Substitutions in a nanobody directed at a Bacteroidales nucleotidyl transferase domain protein

The target is a polymerase nucleotidyl transferase domain-containing protein from Bacteroidales.

Target sequence: MMKTKNEYIADVRQFKERFASKYGIRSIGIFGSVARGEHRLDSDLDVFVELEEADPFTMFDIREALESLCGCKVDLLRLRKGLRDLLLKRIEQDGIYI

Starting nanobody, numbered sequentially along the chain: EVQVVESGGGLVQPGGSLRLSCAASGFSISSGYTMLGWYRQAPGNQHERVAIIDNDGNAYYPDSVKGRFTISRDNAKNTGYLQMNSLKSEDTAVYYCATSGGDYYTYRFTYWGQGTQVTVSS

Backbone model:
């Protein structure tokens, strides 16, 4: 019952369409093993977002809603100034904007 | 192992103050990946987030406690705090300290204390 990369993309797209305005999401995408097509049954889904305003309460809510929709653990990253170079490079290399 | 332990709860009259402490072990609260949060739960209710201090030291609160509660940390003591002023009967709850630990930038609190009871009653 493992979701494919494209199934995860569809889930995140559905989330974006329904909730981007509510949460102030400017952009959202996936990266990591799912984006590379290398994930396993127990892999986390790595998601990045850009928000209109920084708010960790909103970030917790986004992660919880994504986990509910996607049916797996979600590691949520906010794109911001000061993001560590290694993380930024990973998003540039294998990130998929949705 | 990452742990947090709360203390400082008690019985207080409306309008009073309490300061809760969150002693951390197994990680540094000054780590660039660590967040601390305070949650509360009254009987029959779900957990409510009442304060978060992020890895840059910024503090965030819901409207229900904003202006009355202050989250802070003392890196030298590896301890977080929640200063609660102007307490109301509605603030009666078990208060939990939570942390992401020394792990990544994730918006998930994995490690939780046992809770400390705060009772606001005349």
């Amino acid at each position: 019952m493992m979701k494919t990369k494209n199934e995860y993309i569809a889930d995140v797209r559905q989330f974006k369409e329904r909730f981007a305005s509510k949460y102030g999401i400017r952009s959202i995408g996936i990266f990591g093993s799912v984006a590379r097509g290398e994930h396993r049954l127990d892999s986390d889904l790595d998601v990045f977002v850009e928000l209109e305003e920084a708010d960790p309460f909103t970030m917790f809510d986004i992660r919880e809603a994504l986990e509910s929709l996607c049916g797996c653990k979600v590691d949520l990253l906010r794109l911001r100034k000061g993001l560590r170079d290694l993380l930024l490079k990973r998003i540039e290399q294998d990130g998929i904007y949705i | 192992e990452v742990q947090v332990v709360e203390s400082g709860g008690g019985l207080v009259q409306p309008g009073g103050s309490l300061r809760l402490s969150c002693a951390a072990s197994g990680f540094s609260i000054s780590s660039g990946y660590t967040m601390l949060g305070w949650y509360r739960q009254a009987p029959g209710n779900q957990h409510e987030r009442v304060a978060i201090i992020d890895n840059d030291g910024n503090a965030y609160y819901p409207d229900s406690v904003k202006g009355r509660f202050t989250i802070s940390r003392d890196n030298a003591k590896n301890t977080g705090y929640l200063q609660m002023n102007s307490l109301k009967s509605e603030d009666t709850a078990v208060y939990y300290c939570a942390t992401s630990g020394g792990d990544y930038y994730t918006y998930r609190f994995t490690y939780w204390g046992q809770g400390t009871q705060v009772t606001v009653s005349s």

All structures and effects on binding are computed predictions, not measurements.

1. The main point about D to W at position 56 is that it leaves the predicted interaction with the target about the same. Neither the aspartate nor the much larger tryptophan keeps a steady target contact from this CDR2 site, which probably explains the tolerance. The starting nanobody remains the working design.

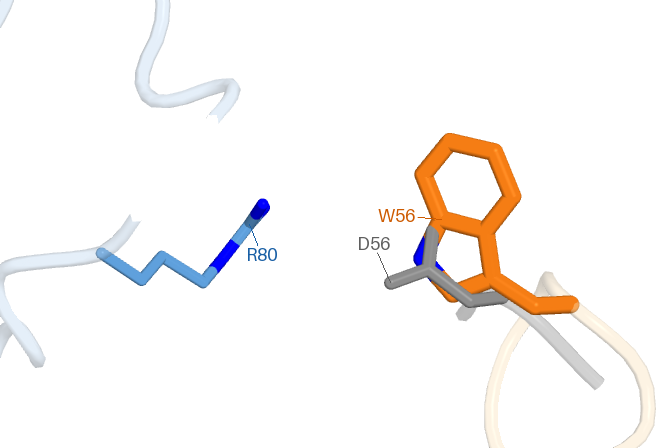
D to W at position 56 near target R80, with the old side chain gray, the new one orange and the target blue. In every panel, a dashed line is a polar contact in that particular model; the discussion ignores those that don't recur across predictions.

2. For S to A at position 30 together with F to W at position 109, the predicted change in binding is an increase. Position 30, in CDR1, has no stable contact in either form. In CDR3, both rings at 109 rest against target F60, and elsewhere binder R49 loses a salt bridge to target E64. The broader indole may cover F60 better, although the two substitutions are not tested separately. Both enter the working design.

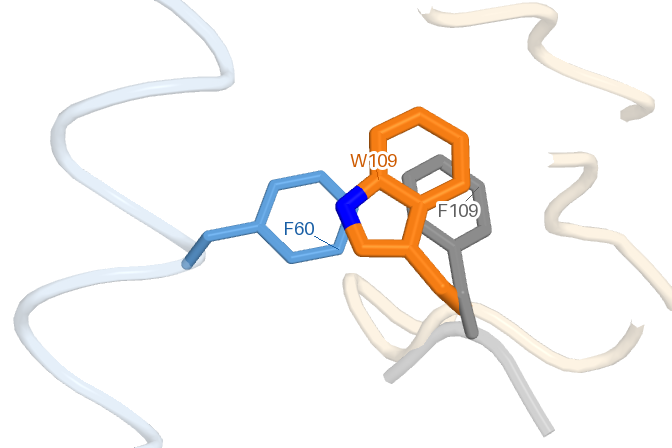
F to W at position 109, with target F60.

3. With Y to F at position 107 and R to Y at position 108 in place, the target is predicted to be engaged less well than by the working design. Phenylalanine preserves the CDR3 tyrosine's packing on target P56, M59 and F60 and its backbone hydrogen bond to target R63. Tyrosine at 108 still touches R63 but gives up the arginine's other target contacts: a salt bridge with E67, packing on K73 and a hydrogen bond to the V74 backbone. Those losses are the likelier cause, and neither substitution is kept.

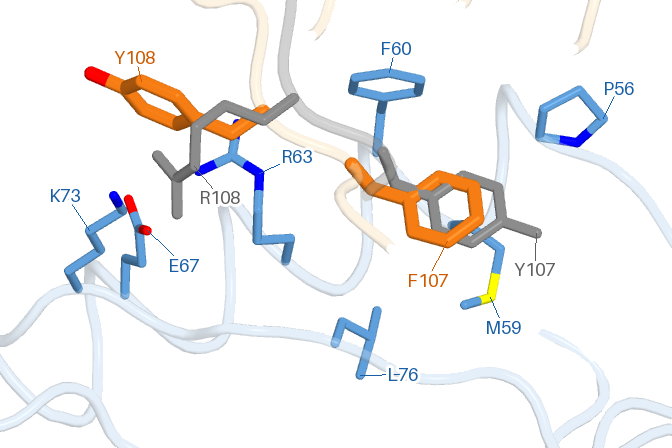
Y to F at position 107 and R to Y at position 108, with target residues including F60, R63, E67 and K73.

4. Carrying Y to V at position 107, the nanobody is expected to be a far weaker binder than the working design. Valine retains target M59 and F60 and the backbone hydrogen bond to target R63, but no longer reaches target P56. Nearby, binder R108 stops packing on R63, and binder Y104 trades target L87 for R80. Valine may be too small to fill this hydrophobic site, and contacts gained elsewhere do not compensate. Tyrosine stays.

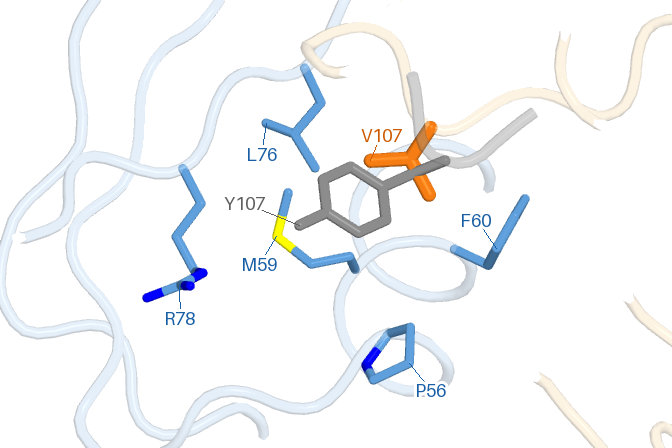
Y to V at position 107, with target P56, M59, F60, L76 and R78.

5. Swapping I to Y at position 52 is predicted to leave the nanobody a weaker binder. Both residues lie against target P56, F57 and F60 from CDR2, and binder M35 even gains a contact with P56. The contacts do not explain the loss, though a bulky, polar-tipped ring may fit this nonpolar patch less comfortably. Isoleucine is retained.

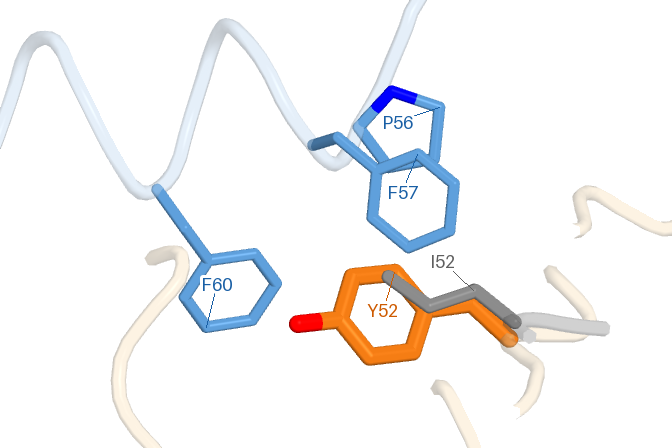
I to Y at position 52, with target P56, F57 and F60.

6. The finding for S to V at position 100 is that it weakens the modelled interaction. The CDR3 serine has no lasting contact, whereas valine touches target F60. Meanwhile, binder framework residue P62 loses contact with target F57. Added bulk beside F60 may shift how the nanobody sits, and the substitution is dropped.

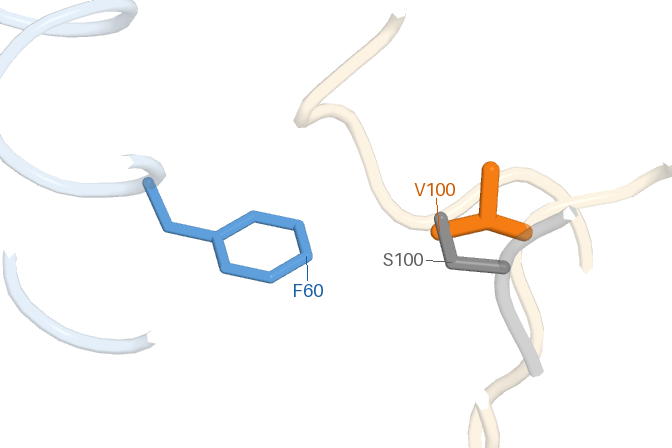
S to V at position 100, with target F60.

7. For S to N at position 100 with W to L at position 109, the computed change in binding is a decrease. Asparagine, like serine, makes no steady contact. Leucine still meets target F60 but offers less surface than tryptophan and no aromatic ring. Either substitution could be responsible, and a new salt bridge from binder D56 to target R80 does not make up the difference. Neither is kept.

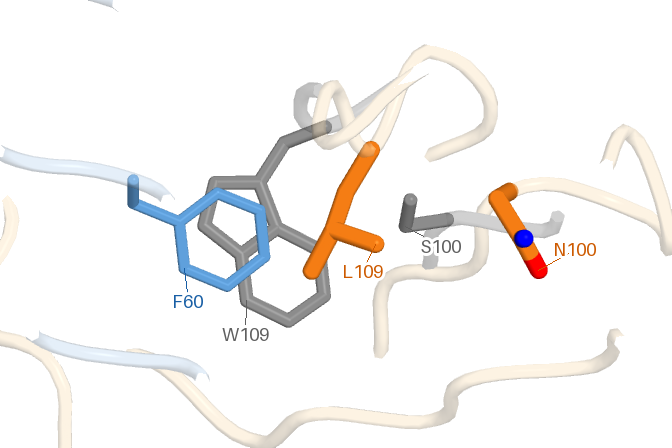
S to N at position 100 and W to L at position 109, with target F60.

8. With R to D at position 108 in place, predicted engagement of the target is poorer than for the working design. Arginine sits close to the like charges of target R63 and K73, and aspartate instead forms a salt bridge with R63. However, the target's E67 salt bridge, V74 backbone hydrogen bond and K73 packing all disappear. The long arginine apparently earns more through these contacts than it pays in repulsion, and it stays.

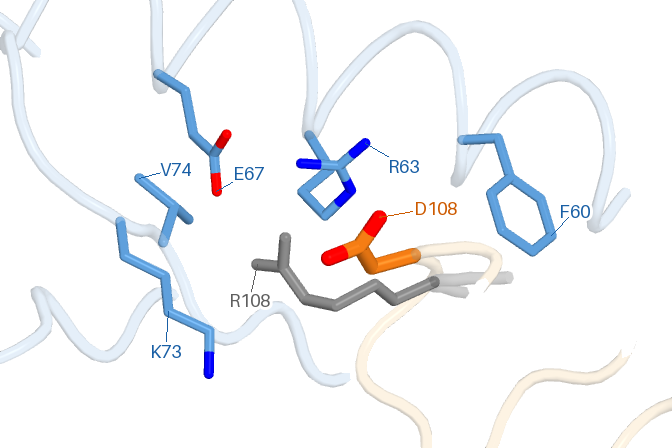
R to D at position 108, with target F60, R63, E67, K73 and V74.

9. Carrying Y to T at position 60, the nanobody is predicted to be a stronger binder than the working design. The CDR2 tyrosine lies against target P56 and F57, while threonine keeps F57 and adds a hydrogen bond to target D55. Binder D54 now touches P56 as binder Y107 leaves it, and binder D56 gains a salt bridge with target R78 and packing on target R80. The small polar side chain may let CDR2 settle closer to the target. This variant becomes the working design.

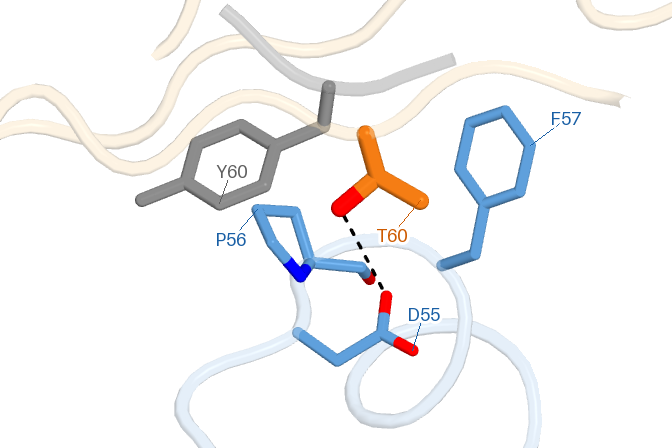
Y to T at position 60, with target D55, P56 and F57.

10. Swapping W to P at position 109 is expected to leave the nanobody a much weaker binder. Proline still touches target F60, so the contacts alone do not account for so large a drop. It removes the broad aromatic face and restricts the backbone, which may distort CDR3 next to binder R108. Tryptophan is retained.

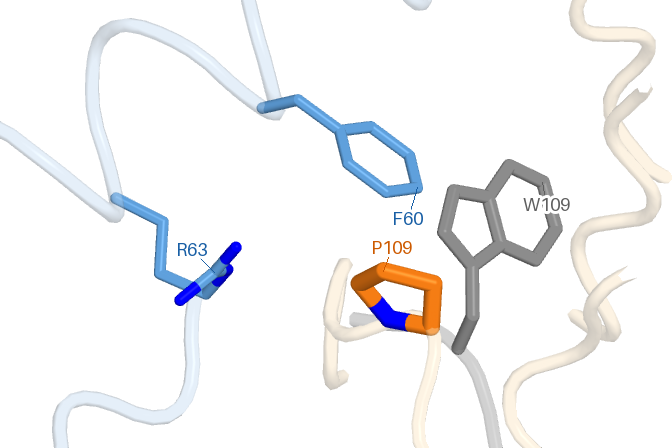
W to P at position 109, with target F60 and R63.

11. The main point about N to D at position 55 is that it strengthens the predicted interaction. The CDR2 asparagine only grazes target R80, whereas the similarly sized aspartate forms a salt bridge with it. Binder D54 also gains a salt bridge with target R78, binder Y33 a hydrogen bond to the target R84 backbone, and binder T106 a contact with target D75. Extra negative charge appears to suit this arginine-rich surface, and the substitution joins the working design.

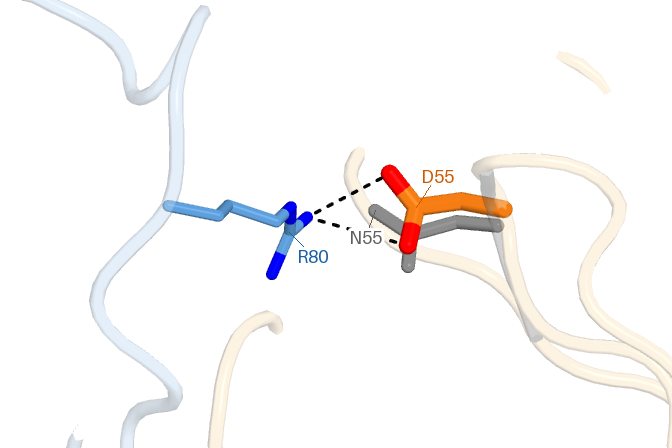
N to D at position 55, with target R80.

12. For L to I at position 36, the computed change in binding is essentially none. Neither isomer holds a target contact from this CDR1 position. In CDR3, Y105 gains contacts with target F31 and D46, while T106 loses its backbone hydrogen bond to target R63 and R108 its salt bridge with target D75. These shifts may cancel, and the working design is unchanged.

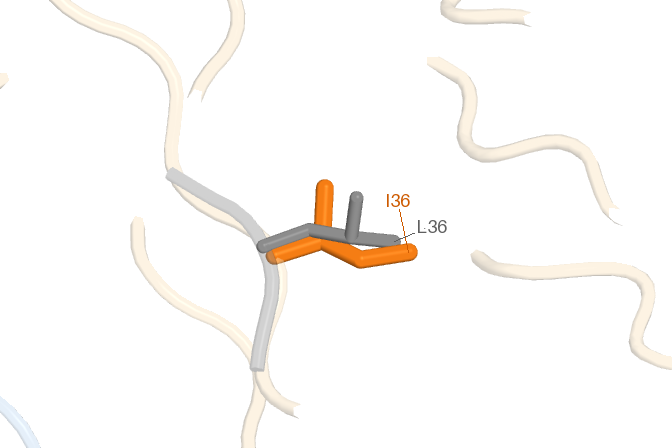
L to I at position 36, with no target residue close enough to draw.

13. With Y to I at position 107 in place, the target is predicted to be engaged about as well as by the working design. Isoleucine keeps the packing on target M59, F60 and L76 and the backbone hydrogen bond to target R63, though it no longer packs on R63. An aromatic ring therefore seems dispensable. Isoleucine may fill space that valine leaves empty in variant 4, although the working design has changed in between. Tyrosine stays.

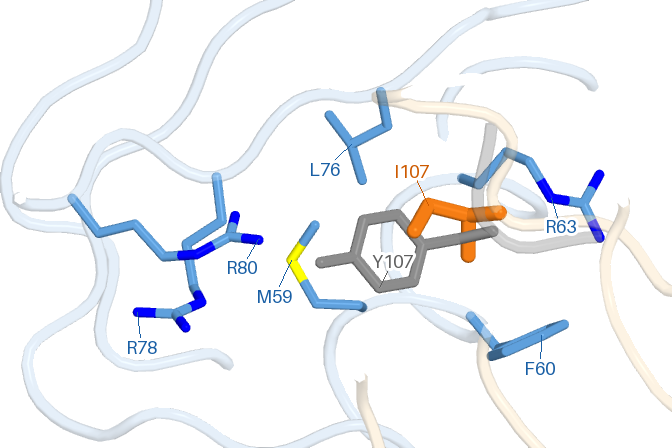
Y to I at position 107, with target residues including M59, F60, R63 and L76.

14. Carrying I to L at position 52, the nanobody is expected to bind more weakly than the working design. Leucine touches the same target residues, P56, F57 and F60, and binder T60 gains a contact with P56, so no lost contact explains the result. Together with variant 5, this suggests that the patch prefers the particular β-branched shape of isoleucine, which is retained.

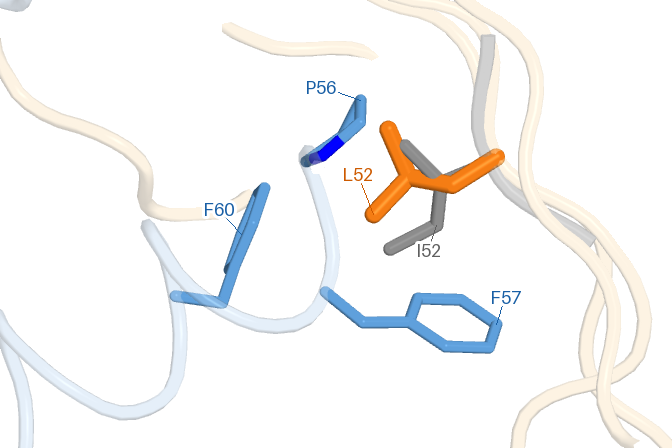
I to L at position 52, with target P56, F57 and F60.

15. Swapping T to Y at position 106 and Y to D at position 107 is predicted to leave a weaker binder. The new tyrosine exchanges threonine's contacts with target R63 and D75 for packing on target M59, R78 and R80 and a hydrogen bond to R80. It also takes over the backbone pairing with target L76 from binder Y105. Aspartate at 107 loses target M59, F60 and L76 and lies near the like charge of target D75. That loss and repulsion plausibly dominate, but neither substitution is tested alone. Both are dropped.

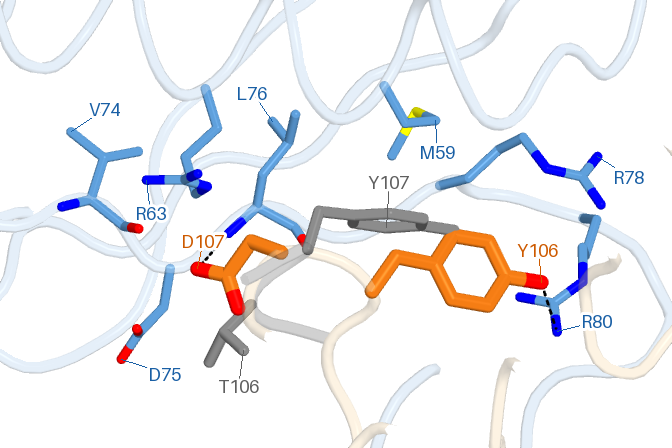
T to Y at position 106 and Y to D at position 107, with target residues including M59, R63, D75, L76 and R80.

16. The finding for G to S at position 102 is that it leaves the modelled interaction about where it was. Neither residue makes a persistent contact from this part of CDR3, and the loss of packing between binder T106 and target D75 has no evident cost. Glycine stays.

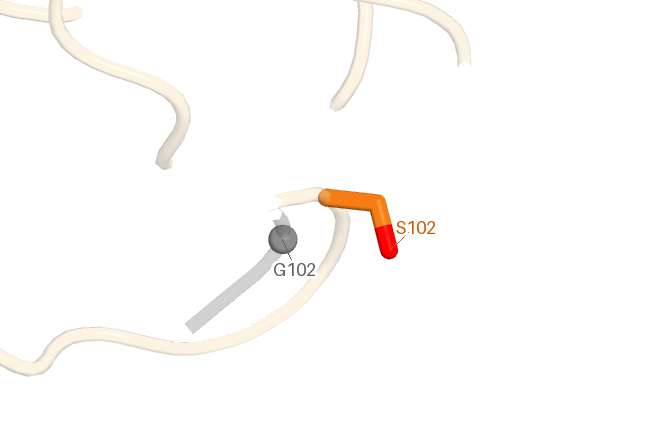
G to S at position 102, with no target residue near enough to show.

17. For R to K at position 108 with W to L at position 109, the predicted change in binding is a decrease. Lysine conserves the charge yet only packs on target R63, losing the salt bridges with target E67 and D75 and the contacts with target K73 and V74. Leucine remains against target F60. Arginine's flat guanidinium group can bond to several partners at once, which probably matters here, but the smaller residue at 109 may also contribute. Neither substitution is kept.

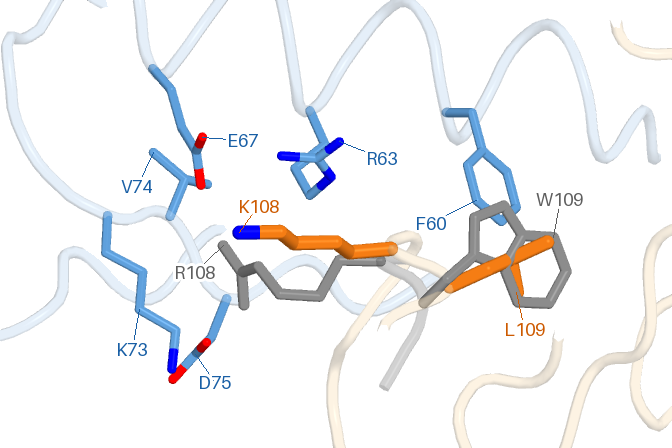
R to K at position 108 and W to L at position 109, with target F60, R63, E67, K73, V74 and D75.

18. With S to R at position 31 and T to Y at position 60 in place, predicted engagement is far poorer than for the working design. Position 31, in CDR1, has no steady contact either way. Tyrosine at 60 regains target P56 but forfeits the hydrogen bond to target D55, and binder D54 and D56 both lose their salt bridges with target R78. This reverses the substitution of variant 9 and points to position 60, without excluding an effect of the arginine. Both are dropped.

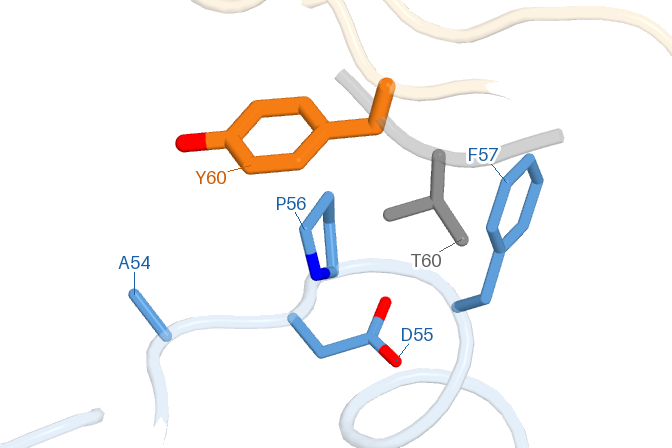
T to Y at position 60, with target A54, D55, P56 and F57.

19. Carrying T to Y at position 60 and W to L at position 109, the nanobody is expected to be a far weaker binder than the working design. The hydrogen bond to target D55 again disappears, as does the salt bridge from binder D54 to target R78, and binder N58 comes away from target A54 and P56. Leucine still contacts target F60. The tyrosine probably holds CDR2 off the target, and the leucine may add to the loss. Neither is kept.

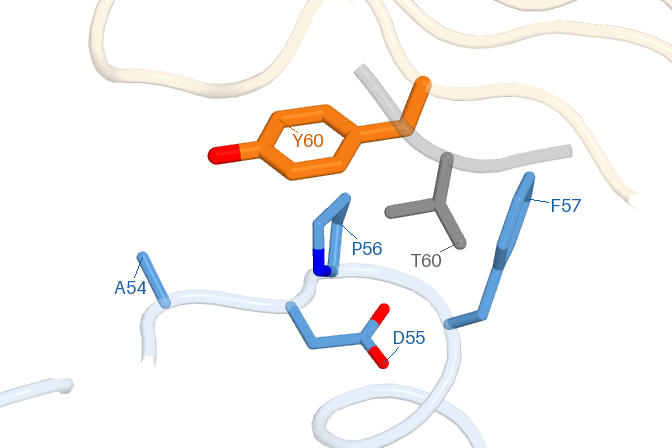
T to Y at position 60 in this variant, with target A54, D55, P56 and F57.

The best design overall is variant 11, which is predicted to bind far better than the starting nanobody and has a confidently modelled interface. It carries S to A at position 30, N to D at position 55, Y to T at position 60 and F to W at position 109.

Final sequence: EVQVVESGGGLVQPGGSLRLSCAASGFSIASGYTMLGWYRQAPGNQHERVAIIDDDGNATYPDSVKGRFTISRDNAKNTGYLQMNSLKSEDTAVYYCATSGGDYYTYRWTYWGQGTQVTVSS

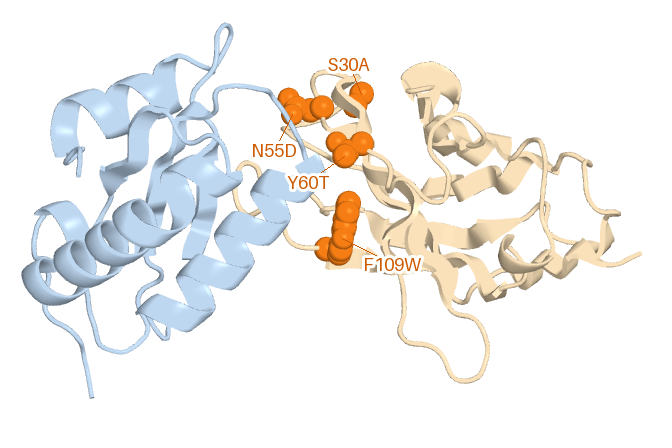
The final complex, with the target pale blue, the binder pale orange and the side chains that differ from the start as orange spheres.

The predictions favor a binder that covers the target's hydrophobic P56, F57, M59 and F60 with closely fitting side chains. That means isoleucine at binder position 52, tyrosine or isoleucine at 107, and tryptophan at 109, although the gain with tryptophan is seen only alongside alanine at 30. Around this patch, they favor a small hydrogen-bonding threonine at binder position 60, facing target D55, and aspartate at binder position 55, joining binder D54 and D56 opposite target R78 and R80. Arginine is preferred at 108, where it reaches target E67, D75 and the V74 backbone.

The predictions disfavor leucine or tyrosine at binder position 52, tyrosine at 60, valine at 100 and aspartate at 108, and they strongly disfavor valine at 107 and proline at 109. Aspartate at 107, lysine or tyrosine at 108 and leucine at 109 also look unfavorable, but appear only in paired substitutions. Single substitutions that contact the target neither before nor after bring no predicted gain.